The starting design was an 85-residue helical minibinder that lay with two of its helices against its target, a DUF4468 domain-containing protein from Flavobterium. None of the binders described here was made or assayed; all structures and binding effects are predictions.

Target sequence: MKNLIPLCCFFLSISAFSQSSESMKVASKKFYEANYLMDFEGIVSLLHPETVKSIGKDLMLEKLDKYYGNDEYRLREQLETLPFQYGVIKKIEGKSFCVITFRNPLRYFFETKLTTETSAEKATWLKQITKSKDVTFEPKRNSFNVRRTTTYVAVIDETTNNEWKFFNLDDANQLASFQAIFSESIKKQLGL

Starting binder: MSAEELAELEERANELRKMLLILVAKLKATTDPEKREKYRELIQRIEEALGLFMRLIRRPGKGWEEELKILSEEFEELREEVKKQ

Predicted structure:
């Protein structure tokens, strides 16, 4: 019992670091890295627990696989030193949130050889779904380079075991999950 | 494709991920323009290989045996190139 004060300080230090700006930045880089590597198990481990619970782990892995590839195209993130823009960590209803944005370089490799006409159609479609004007066709690789704004939301709440967990709002399944889990008041305060 | 073949492909995909992390660390650590361009070129090749391995694992087509042969040759070439770095 004579070490109780050092133990309490130790626990407080761990809690403060786990919710610190530094721990959030480390976690967000790990989340980006898991997405870049198509490490689907790693992605699932970093998603908000309610997302995984409501969708189910097996279905979530299947949805991640389809996000990165289908019968028409393969999607790849390009690993570079990206200047993440970190929002202020906000405490709302006892939960901690951080909105993270960055210009994400992506590549879409099409499975069927595109003609001049079909590449123009796909470029228009990519501009629409990514909300980006930065779409360039590479005929030699049958692919498009796309730079879009990607938004992550980092969360610590009662379900996350004092760890930062994430949503990638570019993924419609993760966006819908975020909208289902958190109130309109929280979304408004985050500017989402 | 057998469970043993799938497990081997998953291990090769993991090796490609490790190679990517090695090269990204090297790219961040150097300012030499010649080395940076070489690392970017290798990174691009490994990213393409990983994507094709993932497609083979998740959605093998009828020609998967020939695709695997081609990918295995690229995999070994990339492994040797990364060792030189």

The binder's first helix presented R17, L20, L21 and V24 to a largely nonpolar patch around target Y36, L37 and L79. Its second helix reached from target R141, past M38 and F40, to the acidic D65, which also met the loop beyond that helix. Each mutant was compared with its parent, the best design available at that point.

The first mutant, R17E+E47I, altered both helices. Binder R17 had rested on target L37 and hydrogen-bonded to the backbone of L37 and M38, while binder E47 had hydrogen-bonded to target Y36. The computed verdict was a large loss. No reliable pose emerged. Glutamate cannot donate hydrogen bonds as arginine does, and an isoleucine side chain forms none, so either swap could have been responsible.

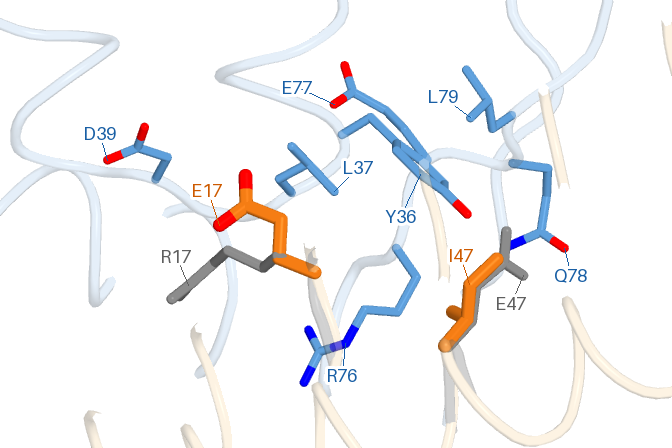
R17E+E47I is laid onto the parent's pose near target Y36, L37, D39 and R76, with old side chains gray, new ones orange and target residues blue. Dashes in these pictures mark polar contacts in a single prediction; some don't hold up in repeat predictions, and the text doesn't count them.

E48Q+R55Y changed the second helix, where E48 had only grazed target F109 and R141, and R55 had formed a salt bridge with target E111 close to the like charge of R74. Introduced into this binder, the pair was a severe setback for predicted binding. Neither new residue kept a steady contact. Losing the salt bridge may have outweighed any relief from repulsion.

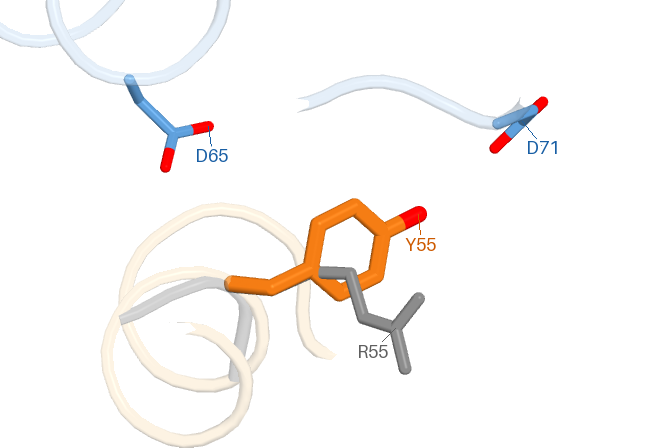
R55Y is shown with target D65 and D71, the parent laid onto the mutant's pose.

R58E reversed a charge at the end of the second helix, where the arginine had paired with target D65. The substitution sharply reduced predicted affinity. The binder could no longer be placed with confidence, probably because a carboxylate now faced an acidic stretch of the target.

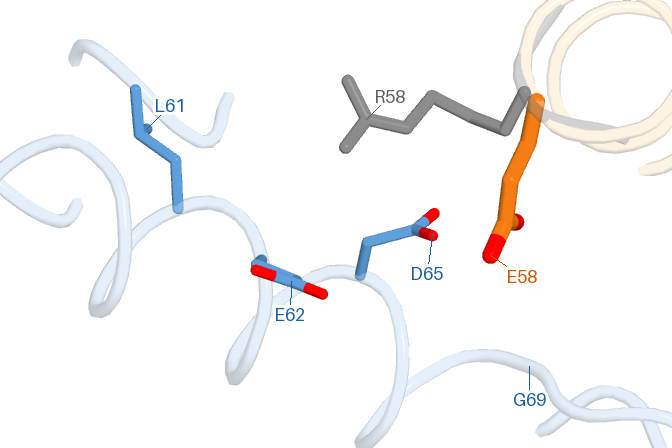
R58E is laid onto the parent's pose beside target L61, E62 and D65.

R17D+R59N replaced two arginines: R17, bonded to the target backbone at L37 and M38, and the loop residue R59, which paired with target D65 and touched G69. Owing to these swaps, the modelled complex weakened greatly. Its arrangement became uncertain, plausibly because two separate polar anchors had gone at once.

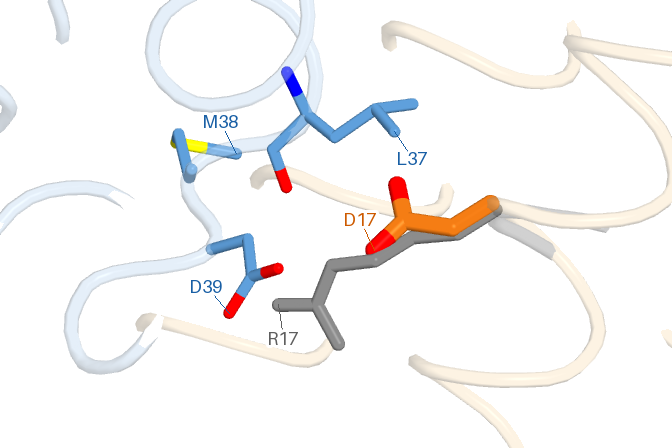
R17D is laid onto the parent's pose beside target L37, M38 and D39.

L50D put an acid midway along the second helix, where leucine had lain against target M38. The predicted verdict was a heavy loss, and no dependable pose remained. Burying a carboxylate means stripping away its water, a cost that a methionine neighbor would be unlikely to repay.

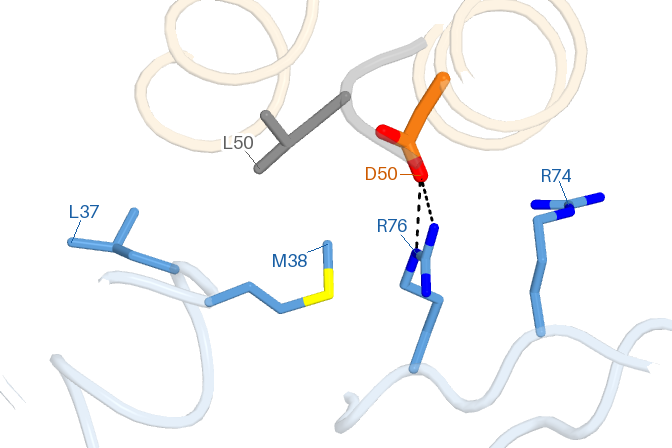
L50D is shown among target L37, M38, R74 and R76.

E47L+R55Y exchanged the binder's hydrogen-bond partner for target Y36 and its salt-bridge partner for target E111. In this binder, the combination was a major setback for modelled binding. It gave no trustworthy placement. Added hydrophobic surface apparently could not stand in for the polar pairings, although the two effects were not separated.

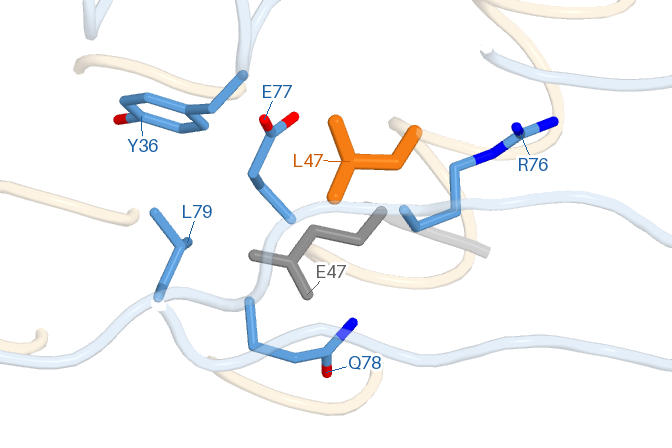
E47L is shown with target Y36, R76 and L79.

In G51F+R55N, a ring replaced a second-helix glycine whose backbone had hydrogen-bonded to target R76, and a short amide replaced the arginine facing target E111. The double substitution reduced predicted affinity. Binder F51 nestled against target M38, G69, R74 and R76, and binder R58 gained contact with target L61, but N55 merely brushed target D65. The new packing seemingly failed to make up for the lost polar bonds.

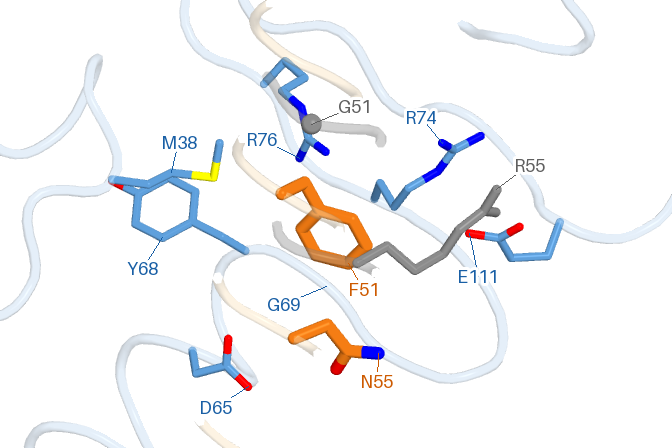
G51F+R55N is shown with target M38, D65, G69, R74, R76 and E111.

L20W enlarged a first-helix residue that had sat against target Y36 and L37. With this swap, the predicted complex became much weaker. No convincing pose was found, suggesting that the site had room for leucine but not for a broad, rigid indole.

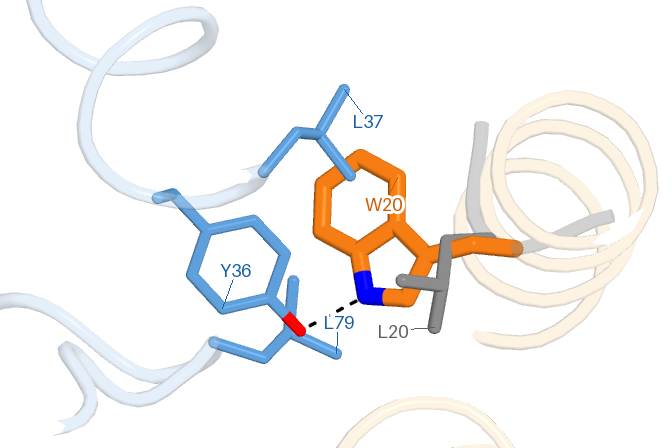
L20W is shown beside target Y36, L37 and L79.

V24H+E41G changed a first-helix valine that had touched target L79 and a second-helix glutamate with no lasting target contact. The computed verdict was a gain, and this mutant became the parent. Binder H24 still touched target L79, and it both packed against and hydrogen-bonded to target Y36; binder G41 remained uninvolved. A compact ring bearing polar nitrogens suits a tyrosine neighbor, though without single swaps the gain belonged to the pair.

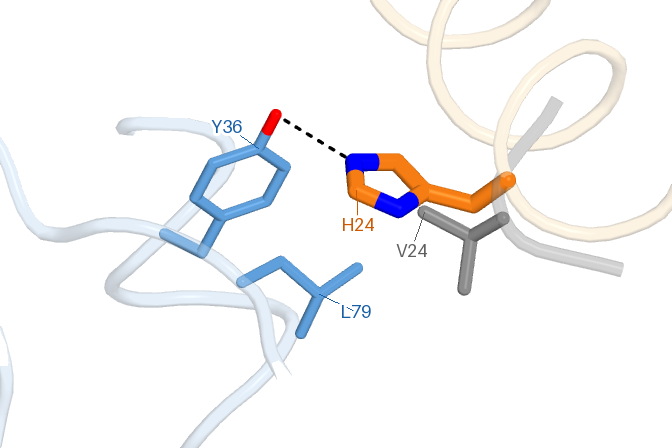
V24H is shown beside target Y36 and L79.

R58F placed an aromatic ring at the end of the second helix. In the new parent, R58 had leaned on target D65 without its earlier salt bridge. Introduced here, the swap was an improvement for predicted binding and was carried forward. F58 met target F40, L61 and D65, while binder L52 regained contact with target R74. The ring probably exploited nonpolar surface beside D65, where glutamate would have brought mainly repulsion.

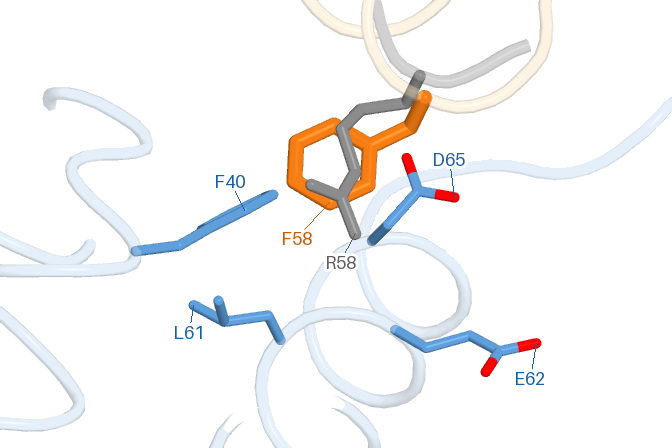
R58F is shown among target F40, L61, E62 and D65.

R17I+M54D made a charged position nonpolar and a nonpolar one charged. Binder R17 had held the target backbone while touching L37 and D39, and M54, on the second helix, had covered target M38 and F40. The substitutions greatly lowered expected affinity. The pose was unresolved; lost hydrogen bonds and an acid pressed against hydrophobic residues were both plausible causes.

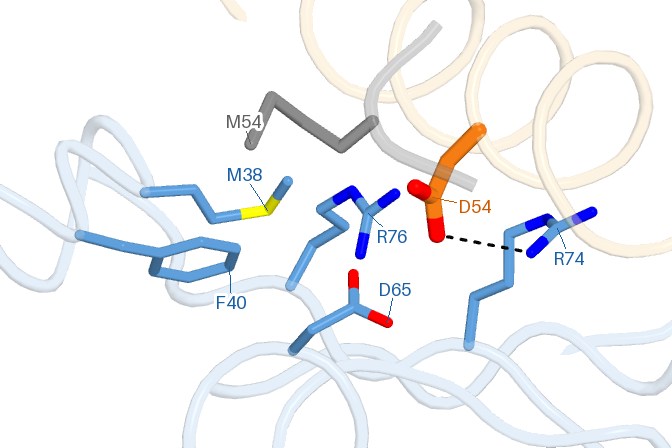
M54D is shown with target M38, F40 and D65.

R17V+L20Y altered neighboring turns of the first helix, where R17 had bonded to the target backbone and L20 had fitted against target Y36 and L37. As a result of the pair, the modelled complex weakened markedly, leaving no credible pose. Valine's side chain could not supply arginine's hydrogen bonds, and tyrosine may have crowded the site, as suspected for tryptophan.

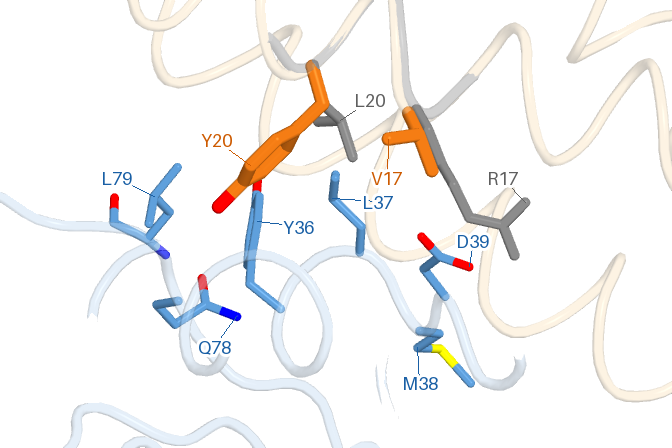
R17V+L20Y is laid onto the parent's pose near target Y36, L37, M38 and D39.

L52A+R59D trimmed a second-helix leucine that had touched target R74 and reversed the loop charge paired with target D65. The verdict on predicted binding was a large loss. The binder took a different pose, in which neither new residue held a steady contact. Repulsion from D65 may have disfavored the old arrangement, with lost leucine packing as another possible cause.

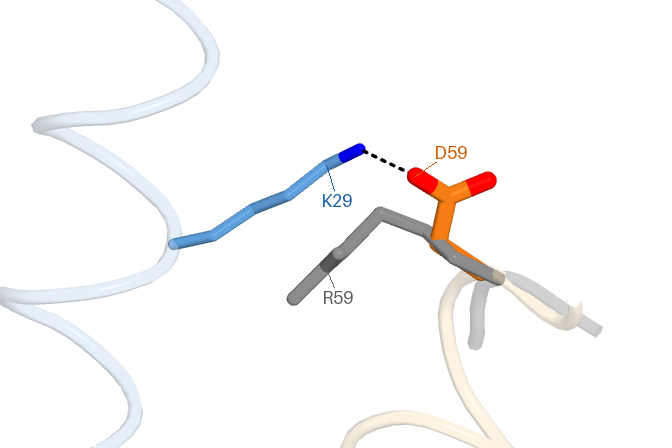
R59D is shown with target K29, the parent laid onto the mutant's pose.

E47D+F58D put two aspartates on the second helix. E47 had engaged target Y36 and R76, and F58 had lain across target F40, L61 and D65. In this parent, the swaps were a serious setback for computed binding. No pose could be trusted. The shorter acid at binder position 47 may have fallen short of Y36, while the one at 58 removed the ring and probably repelled D65.

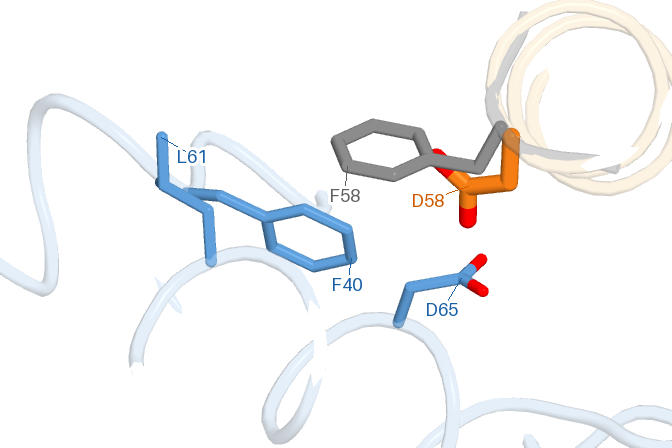
F58D is laid onto the parent's pose beside target F40, L61 and D65.

L50F+R55M changed a leucine that in this parent touched target L37, along with the arginine paired with target E111. The substitutions cut predicted affinity steeply. The binder shifted, with F50 against target Y36 and L37, and M55 against target R74, R76 and F109. These contacts did not by themselves explain the loss, though the missing salt bridge or the extra bulk could have upset the original fit.

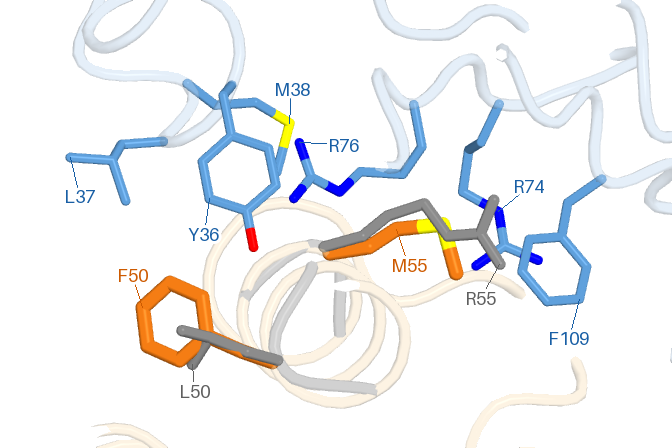
L50F+R55M is shown with target Y36, L37, R74, R76 and F109, the parent laid onto the mutant's pose.

L21E added a charge to the first helix, where leucine had contacted target E33 and L37. Owing to this swap, the predicted complex weakened. Binder E21 kept only a glancing contact with L37. It probably gave up hydrophobic packing while bringing a like charge toward target E33.

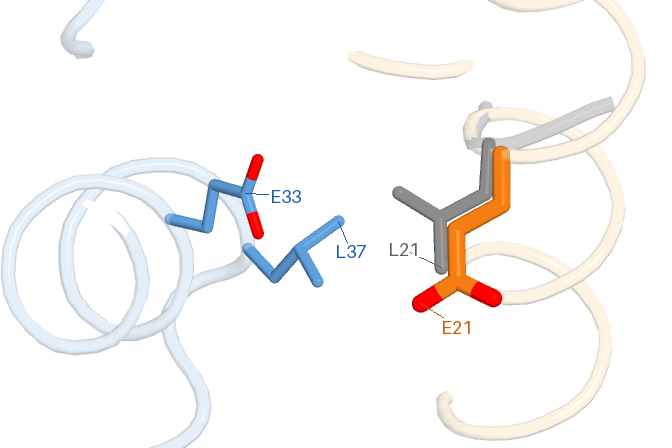
L21E is shown beside target E33 and L37.

R17N+R59H put shorter polar residues in place of the arginines that had held the target's L37 and M38 backbone and its D65 side chain. The modelled verdict was a large loss, with no well-defined placement. Polarity alone seemed insufficient: one or both sites probably needed arginine's reach or positive charge.

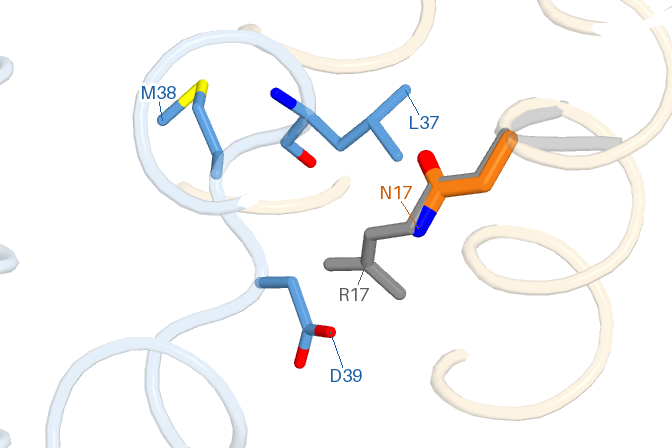
R17N is laid onto the parent's pose beside target L37, M38 and D39.

E10K+Q44F combined a charge reversal at a first-helix position lacking steady target contact with a swap of the second-helix glutamine that had hydrogen-bonded to target R141. Introduced together, they were an improvement for predicted binding, and both were kept. Binder F44 settled against target F109 and R141, K10 made no lasting contact, and binder L52 lost its touch on target R74. A phenyl ring can pack well against both another ring and an arginine, which may explain the gain, but a contribution from E10K could not be excluded.

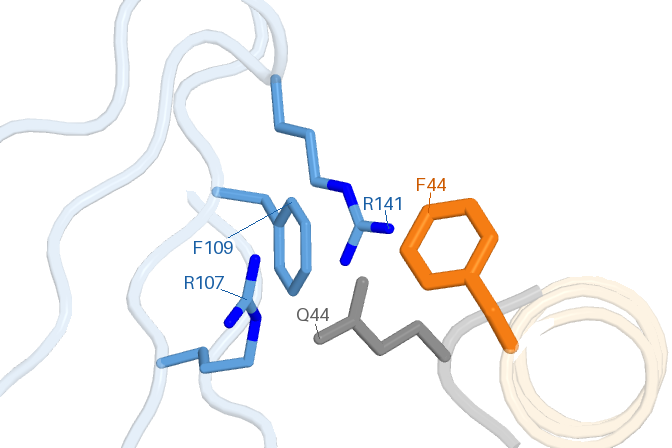
Q44F is shown beside target R107, F109 and R141.

That mutant was the best design overall. It carried E10K+V24H+E41G+Q44F+R58F, had a confidently modelled interface, and was predicted to bind far better than the starting design.

Final binder: MSAEELAELKERANELRKMLLILHAKLKATTDPEKREKYRGLIFRIEEALGLFMRLIFRPGKGWEEELKILSEEFEELREEVKKQ

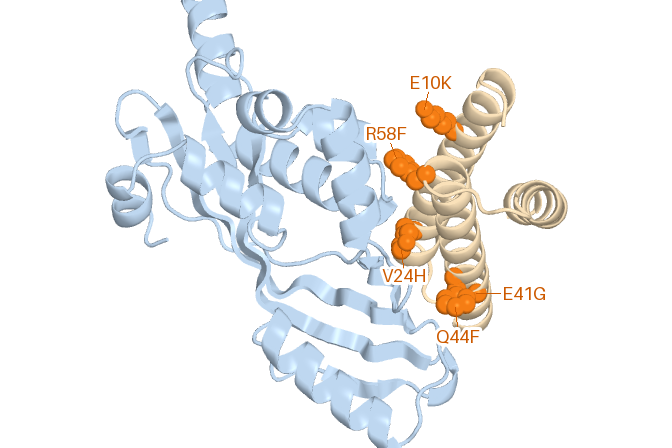
The whole final complex is shown with the target pale blue, the binder pale orange and the side chains that differ from the start as orange spheres.

The predictions favored a binder with a moderately sized hydrophobic center. Its L20, L21, L50 and M54 covered target Y36, L37, M38 and F40. Around them lay long polar side chains: R17 for the target backbone at L37 and M38, E47 for target Y36, R55 for target E111 and R59 for target D65. Every mutant that replaced one of these four fared worse, although each carried a second swap, so their individual importance remained an inference. In the final model, binder E48 also formed a salt bridge with target R74.

Rings were favored at particular sites: histidine at binder position 24 beside target Y36 and L79, phenylalanine at 44 against target F109 and R141, and phenylalanine at 58 against target F40 and L61, the only one of the three gains isolated by a single swap. The predictions argued against acids at binder positions 21, 50 and 58, and against tryptophan at 20. On the less direct evidence of paired swaps, they also disfavored acids at 54 and 59, tyrosine at 20, and trading the long polar side chains for shorter or more hydrophobic ones.